The binder covers a patch on 3-hydroxyacyl-[acyl-carrier-protein] dehydratase from Myroides guanonis, where a β-strand near the N-terminus lies beside a helix and the loop that follows it. It is a 120-residue nanobody (VHH), numbered sequentially along the chain rather than by an antibody scheme. All structures and binding changes here come from a computational model, not from experiment.

Target sequence: MLKEFYSVEQFEKEGDSYSAVILLNENHSIFEGHFPQNPVMPGVCMMQIVKDIVENTFEKQLFMQQVSNVKFMSLINPFDSNSIRLDFTVNELDSTFKVKSSITHKGVTAFKMNSSYLEK

Starting nanobody: QVQLQESGGGLVQPGGSLRLSCAASGSISLIKRMGWYRQAPGKQREQVATITLVGKINYADSVKGRFTISRDNAKNTVYLQMNSLKPEDTAVYYCNAEAFISYRDDSESWGQGTQVTVSS

Structure prediction before any mutation:
Amino acid sequence: MLKEFYSVEQFEKEGDSYSAVILLNENHSIFEGHFPQNPVMPGVCMMQIVKDIVENTFEKQLFMQQVSNVKFMSLINPFDSNSIRLDFTVNELDSTFKVKSSITHKGVTAFKMNSSYLEK
Amino acid sequence: QVQLQESGGGLVQPGGSLRLSCAASGSISLIKRMGWYRQAPGKQREQVATITLVGKINYADSVKGRFTISRDNAKNTVYLQMNSLKPEDTAVYYCNAEAFISYRDDSESWGQGTQVTVSS
């Protein structure tokens, strides 16, 4: 599903705070289907990108245990800008990863999520 | 693509010390692991030390207590402090980095190597 959909361009870690610059492939077939002539970044793709990056940050396979407080605050059209910024913080306790994440597009917060993951 | 530049190799007497540095440049994606490997003449390349983005460290048994790996995430630089050097440590030392690019698309990069010679 997400093969060749995005790439991580920059990544920074400061303590338990992380940021990434991510380039979307605006020509990906997902945007043709979602939606014809009106490309919009799907919310499930944003959630999967967060999980992918958390998994690779900690080099763990994770199971999404809970998602709370998911907010889709504006639409992302990748043809307006194919660049998004992910910011997240992680609190690790007893093999549980609690993550607060947000995605910014063109300086506007478009997505927020609180999620927890278990190490599998 | 991540490019790796090594420095710090040289000739040293047994019991001496050297510090190797390796700086990553280019497209600075999520570099999840950096490390040092070495290859002596006629031998296979072996892992010496690795360090992850979150600070998890592994050492080869032959260097534990003598070598210390560290990582400066802000500079994307890894260091290997080599103390109590022995003739058996003589090898070409290679820097390695593994970076996350996108879903199931990792990139592995190697430096060109730096010679360490321990000779009485």
């Amino acid at each position: 599903m997400l093969k060749e959909f995005y790439s991580v361009e920059q990544f920074e870690k400061e303590g338990d705070s992380y940021s990434a610059v991510i380039l979307l492939n605006e020509n990906h077939s997902i945007f043709e289907g979602h939606f014809p002539q009106n490309p919009v970044m799907p919310g499930v793709c944003m959630m999967q990108i967060v999980k992918d990056i958390v998994e690779n940050t900690f080099e763990k396979q994770l199971f999404m245990q809970q998602v709370s407080n998911v907010k889709f605050m504006s639409l992302i059209n990748p043809f307006d800008s194919n660049s998004i910024r992910l910011d997240f913080t992680v609190n690790e306790l007893d093999s549980t990863f609690k993550v607060k994440s947000s995605i910014t597009h063109k300086g506007v917060t478009a997505f927020k999520m609180n999620s927890s993951y278990l190490e599998k | 693509q991540v490019q790796l530049q090594e420095s710090g190799g040289g000739l040293v007497q047994p019991g001496g010390s050297l510090r190797l540095s390796c700086a990553a440049s280019g497209s600075i994606s999520l570099i999840k692991r950096m490390g040092w490997y070495r290859q002596a003449p006629g031998k296979q390349r072996e892992q010496v030390a690795t360090i992850t983005l979150v600070g998890k460290i592994n050492y080869a048994d032959s260097v534990k207590g003598r070598f210390t790996i560290s990582r400066d995430n802000a500079k994307n630089t890894v260091y290997l402090q080599m103390n109590s050097l022995k003739p058996e440590d003589t090898a070409v030392y290679y820097c390695n980095a593994e970076a996350f690019i996108s879903y199931r698309d990792d990139s592995e990069s190697w430096g060109q190597g730096t010679q360490v010679t321990v000779s009485s």

Each step mutates the template, meaning the best nanobody so far, and is compared with it.

Step 1 is Ile28→Ser + Ile101→Lys + Asp106→Trp. Ile28 and Ile101 make backbone hydrogen bonds with target Phe11 and Val8 respectively, while Asp106 grazes target Asn56. The prediction classes the set as affinity-reducing. Ser28 bonds with target Gln10 instead, Lys101 keeps the Val8 bond, and Trp106 finds no steady partner. Binder Glu98 also ends up near target Glu59, so repulsion may contribute, but no single mutation can be blamed.

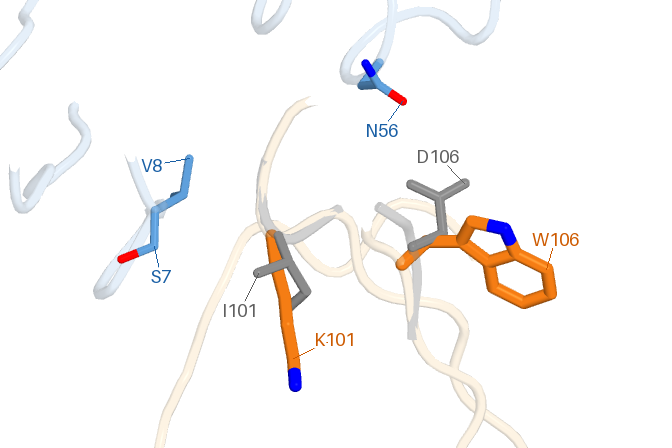
Ile101→Lys and Asp106→Trp with target Ser7, Val8 and Asn56; old side chains are gray, new ones orange and target residues blue. Only one of the repeated predictions is pictured each time, with dashes for its possible hydrogen bonds; some don't hold up in repeat predictions, and the text doesn't count them.

Step 2 is Thr52→His in CDR2, where the threonine only brushes target Glu59. Per the model, binding moves upward, and this variant becomes the template. The nanobody shifts its pose, and His52 hydrogen-bonds to the backbone of target Asn56 while resting against Thr57 and Glu59. The longer, polar ring probably reaches the end of the helix in a way that threonine cannot.

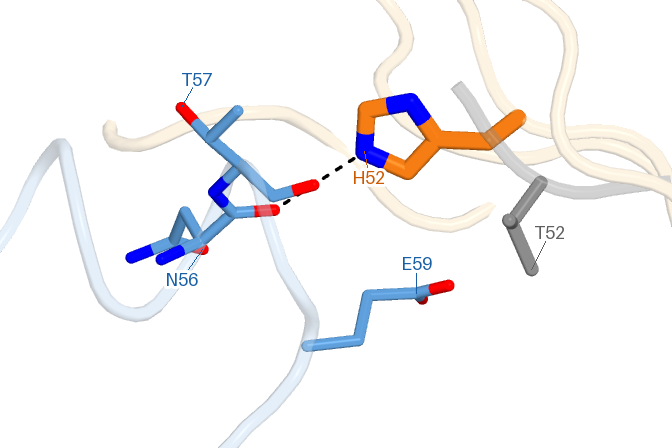
Thr52→His with target Asn56, Thr57 and Glu59.

Step 3 is Leu30→Thr in CDR1, where the leucine lies against target Val8, Gln10 and Phe11. Bearing this mutation, the nanobody is predicted to bind much less strongly. Thr30 touches only target Glu9. Binder Ser29 gains strand contacts, but Val54, Phe100 and Ile101 each lose a contact. In this template, residue 30 apparently slips from its seat on the strand and unsettles the other loops.

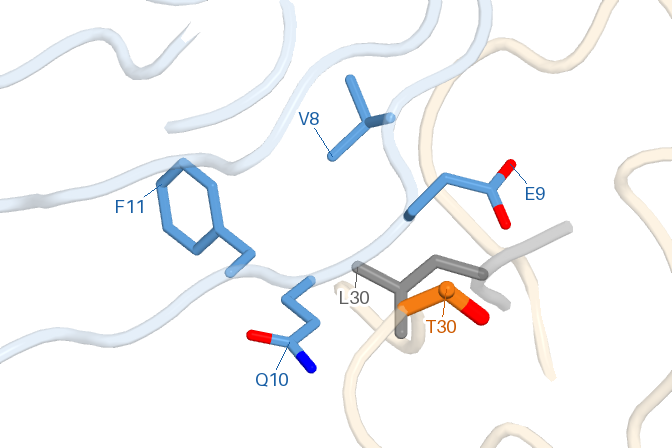
Leu30→Thr with target Val8, Glu9, Gln10 and Phe11.

Step 4 is Lys32→Asn + Ile101→Pro + Arg104→Trp. Lys32 hydrogen-bonds to target Asn56, and Arg104 forms a salt bridge with target Glu9. Ile101 touches target Met1, Tyr6, Asp52 and Asn56 and pairs its backbone with Val8. Predicted binding suffers badly, and the model cannot place the nanobody reliably. Two positive charges disappear next to an acidic surface, and proline lacks the amide hydrogen used in strand pairing. Either could matter.

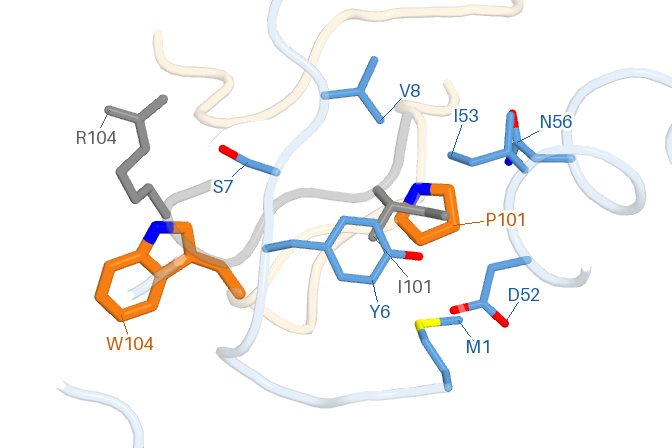
Ile101→Pro and Arg104→Trp with target residues including Tyr6, Val8, Asp52 and Asn56.

Step 5 is Ser29→Asn + Leu30→Ile + Lys32→Tyr, all in CDR1. Ser29 skims target Val8, Leu30 covers Val8, Gln10 and Phe11, and Lys32 bonds to Asn56. The modelled variant engages the target far less strongly than the template does. No dependable pose emerges, so contacts cannot explain the loss. This step and the previous one both remove Lys32, which is suggestive but does not isolate it.

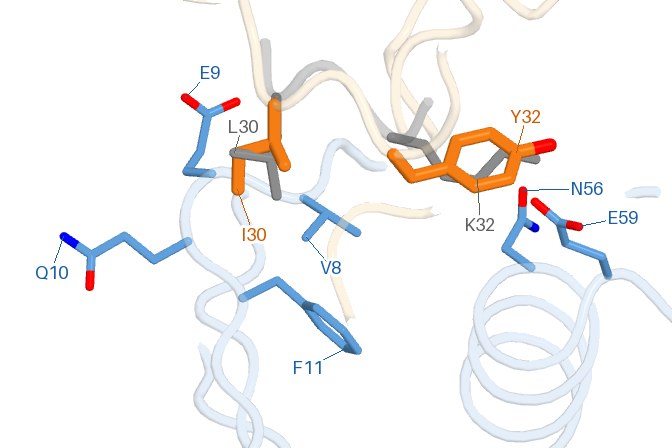
Leu30→Ile and Lys32→Tyr with target Val8 through Phe11, Asn56 and Glu59.

Step 6 is Ile28→His + Leu30→Pro. Ile28 makes only glancing contact with target Glu9, and Leu30 still sits on Val8, Gln10 and Phe11. The model rates the pair as affinity-enhancing, and both mutations enter the template. His28 remains peripheral, Pro30 lies along target Val8, Glu9 and Gln10, and binder Ser29 gains a hydrogen bond to the Val8 backbone. Proline may hold CDR1 in a shape that suits the strand, although this step does not separate the two mutations.

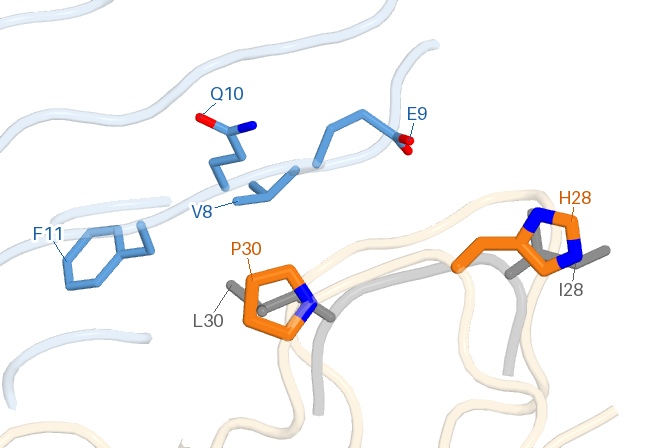
Leu30→Pro and Ile28→His with target Val8, Glu9, Gln10 and Phe11.

Step 7 is Phe100→Ile in CDR3. The phenylalanine spans target Val8 and Phe11 on the strand and Ile53 and Asn56 on the helix. Computed binding drops steeply. Ile100 keeps the strand contacts but loses the helix, and binder His52 loses its bond to the Asn56 backbone. Being hydrophobic is apparently not enough here: the side chain seems to need the size and flat face of a ring to bridge both elements.

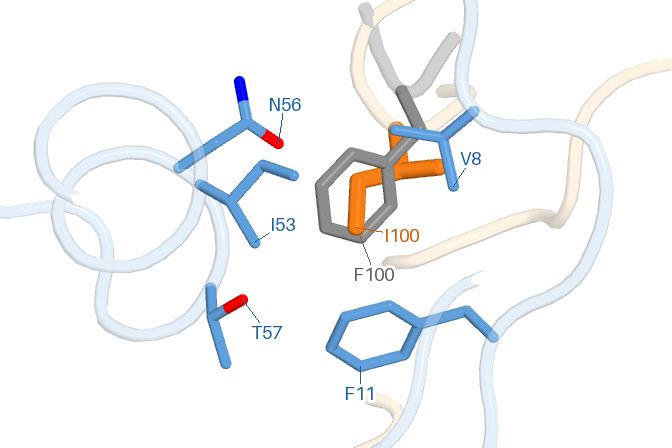
Phe100→Ile with target Val8, Phe11, Ile53, Asn56 and Thr57.

Step 8 is Ser102→Thr, at a CDR3 residue that hydrogen-bonds to target Ser7. With this mutation, the nanobody is expected to bind about as strongly as before, and the template stays as it is. Thr102 keeps the bond, presumably because it keeps a hydroxyl. Binder Ile101 and Arg104 pick up additional contacts that bring no clear benefit.

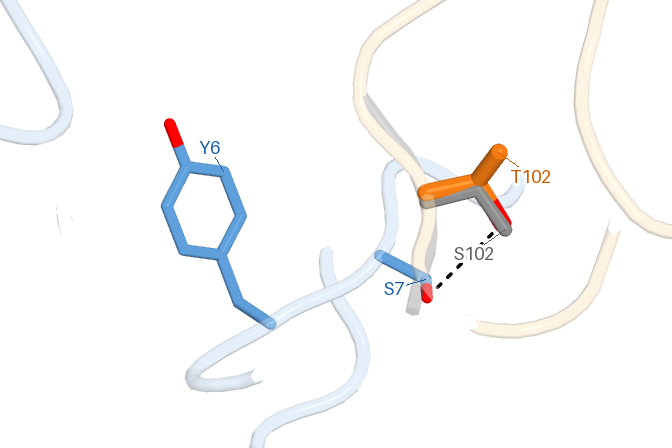
Ser102→Thr with target Tyr6 and Ser7.

Step 9 is Leu53→Ile in CDR2, where the leucine leans on target Phe11. Predicted binding is essentially unaffected, and the mutation is not carried forward. The binder's new isoleucine touches the same ring, suggesting that either aliphatic shape will do. Binder Lys56 moves away from the like-charged target Lys60, while Phe100 loses contact with target Ile53, and these effects may offset each other.

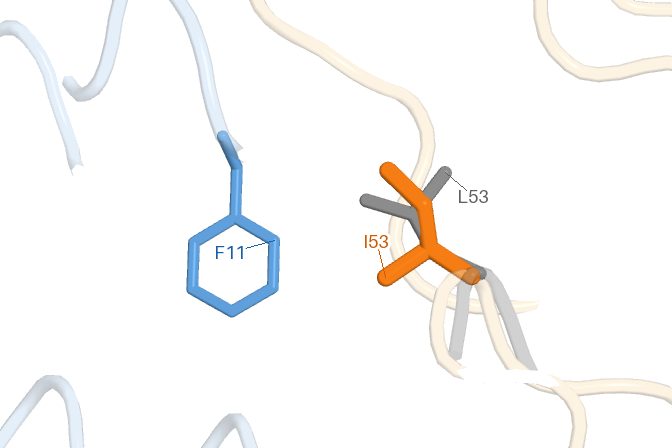
Leu53→Ile with target Phe11.

Step 10 is Pro30→Leu + His52→Thr + Ile101→Leu. Pro30 lines target Val8 through Gln10, and His52 bonds to the backbone of target Asn56 and Thr57. Ile101 touches target Met1, Tyr6, Asp52 and Asn56 and pairs with Val8. In the model, this variant engages the target much more weakly than the template. Leu101 preserves those contacts and adds others, and Leu30 still reaches the strand. However, Thr52 touches only target Glu59, and binder Ser29 loses its bond to Val8. The missing hydrogen bonds are the likelier cause.

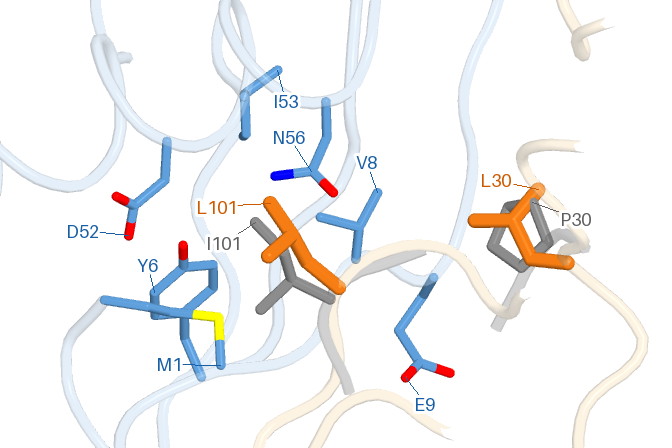
Ile101→Leu and Pro30→Leu with target residues including Tyr6, Val8, Glu9 and Asn56.

Step 11 is Pro30→Leu + His52→Thr, replacing the same strand-lining proline and helix-bonding histidine while leaving Ile101 alone. The pair is predicted to be strongly affinity-reducing. The pose shifts, Leu30 moves to target Phe11 and Asn56, and Thr52 scarcely reaches Glu59. Binder Phe100 loses target Phe11 and Ile53. These two reversions therefore suffice for a large loss without Leu101, and retaining His28 does not prevent it.

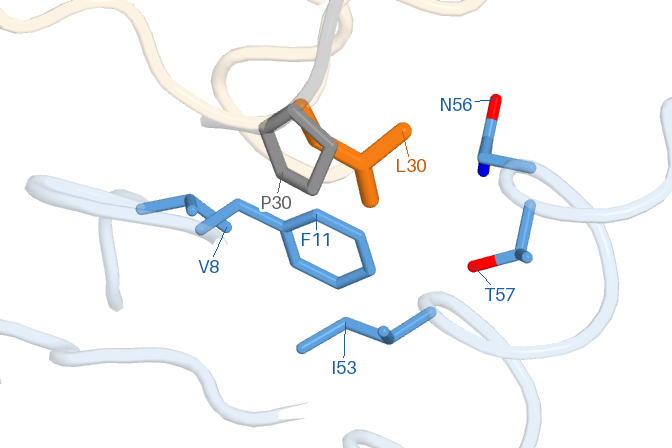
Pro30→Leu, with the old binder laid onto the new pose, and target Val8, Phe11, Ile53, Asn56 and Thr57.

Step 12 is Ser29→Tyr + Ser102→Val. Ser29 hydrogen-bonds to the backbone of target Val8, and Ser102 to target Ser7. Relative to the template, modelled binding moves downward. Both new side chains merely graze the strand, both bonds vanish, and binder Arg104 loses its salt bridge to target Glu9. Valine resembles the tolerated threonine but lacks its hydroxyl, which hints that this group matters, though Tyr29 could also be responsible.

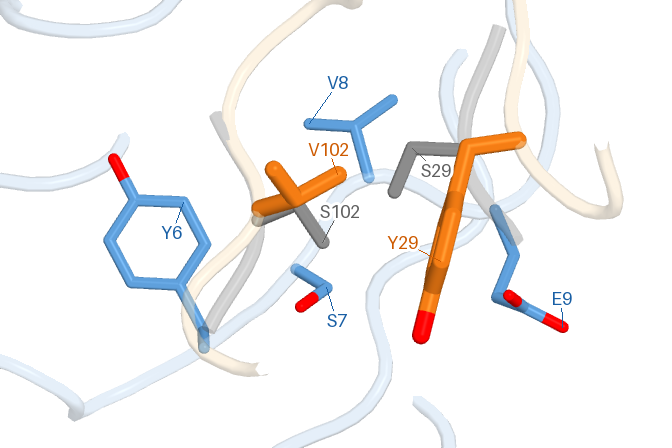
Ser29→Tyr and Ser102→Val with target Tyr6, Ser7, Val8 and Glu9.

Step 13 is Lys32→Val + His52→Thr. Lys32 hydrogen-bonds to target Asn56, and His52 to the backbone of Asn56 and Thr57. Carrying both mutations, the nanobody is predicted to bind far less strongly. Val32 makes only faint contact, Thr52 touches just target Glu59, and binder Phe100 and Ile101 each lose a helix contact. The shorter side chains probably leave the helix end without its polar anchors, but the share due to Val32 is unknown.

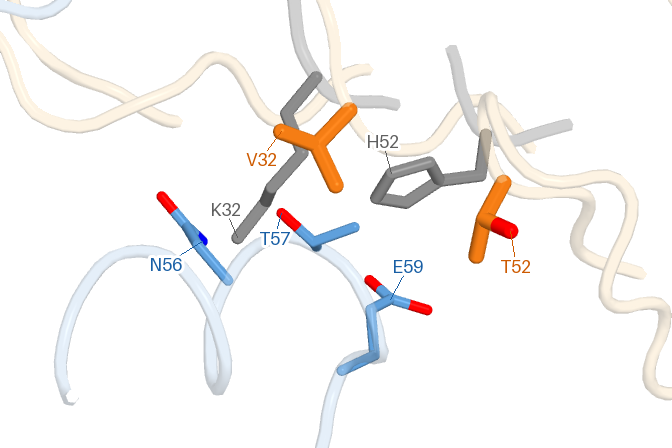
His52→Thr and Lys32→Val with target Asn56, Thr57 and Glu59.

Step 14 is Phe100→Arg, replacing the ring that sits among target Val8, Phe11, Ile53 and Asn56. Computed binding suffers severely, and no reliable placement is found. A charged group is probably costly to bury in this largely nonpolar groove. Together with Ile100, the result suggests that the site needs both bulk and hydrophobicity.

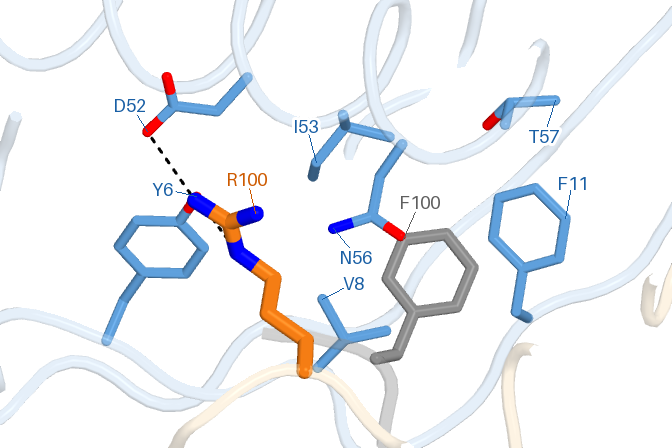
Phe100→Arg with target residues including Val8, Phe11, Ile53 and Asn56.

Step 15 is Pro30→His + Val54→Tyr. Pro30 rests along target Val8 through Gln10, and Val54 in CDR2 contacts target Lys13. The variant is predicted to engage the target far more weakly than the template does. Its pose is too uncertain to yield contacts. Two bulky rings in place of compact side chains may crowd the interface, but either one could be the cause.

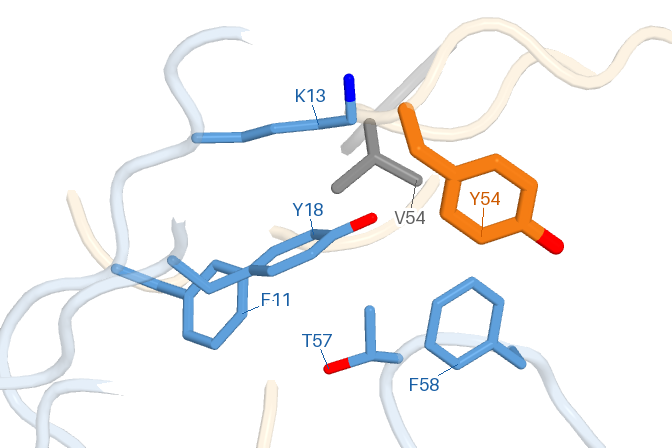
Val54→Tyr with target Phe11, Lys13, Tyr18, Thr57 and Phe58.

Step 16 is Pro30→Thr + Val54→Ile + Ser102→Thr. The old residues touch target Val8 through Gln10, Lys13 and Ser7, respectively. The prediction marks the set as affinity-enhancing, and all three mutations enter the template. Thr30 pairs its backbone with target Val8, hydrogen-bonds to the backbone of Glu9 and Gln10, and nestles against Val8 and Phe11. Ile54 adds target Thr57, and Thr102 keeps Ser7. Binder Ser29 switches to target Glu9, and Tyr103 gains a bond to the backbone of target Leu24.

Thr102 alone was neutral, which points toward Thr30, Ile54 or the combination. Yet Thr30 fared much worse in step 3, where it replaced leucine alongside Ile28, Val54 and Ser102 and made none of these bonds. Its value evidently depends on the rest of the binder.

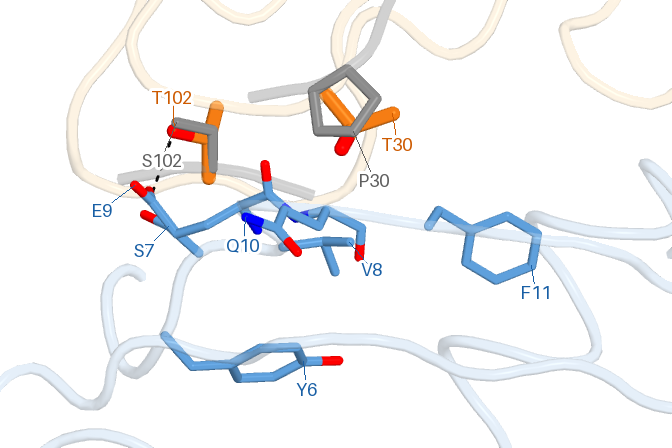
Pro30→Thr and Ser102→Thr with target Tyr6 through Phe11.

The best design overall is that of step 16, carrying Ile28→His + Leu30→Thr + Thr52→His + Val54→Ile + Ser102→Thr. It has a confidently modelled interface and is predicted to bind far better than the starting nanobody.

Final nanobody: QVQLQESGGGLVQPGGSLRLSCAASGSHSTIKRMGWYRQAPGKQREQVATIHLIGKINYADSVKGRFTISRDNAKNTVYLQMNSLKPEDTAVYYCNAEAFITYRDDSESWGQGTQVTVSS

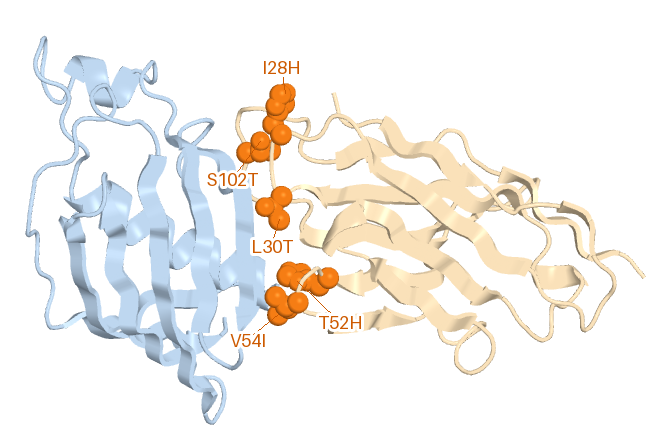
The final complex, with the target pale blue, the binder pale orange and side chains that differ from the start shown as orange spheres.

The predictions favor a binder that holds the target's strand and helix together. Binder Phe100 fills the groove formed by target Val8, Phe11, Ile53 and Asn56, and His52 supplies hydrogen bonds to the backbone at the helix end. These two have the clearest support from single mutations. Along the strand, the models favor backbone pairing by Ile101, small hydroxyl side chains at binder positions 29 and 102, and a compact residue at 30, either proline or, in the right setting, threonine. Binder position 53 accepts leucine or isoleucine, and 54 does well with valine or isoleucine. Lys32 on target Asn56 and the salt bridges from binder Arg33 and Arg104 to target Glu59 and Glu9 appear worth keeping, though none is tested alone.

The predictions argue against a smaller or charged residue at binder position 100 and against returning 52 to threonine. More tentatively, since they appear only in combinations, the changes to avoid include bulky rings at 29, 30 or 54, proline at 101, and any replacement that gives up the hydrogen bond at 32 or 102.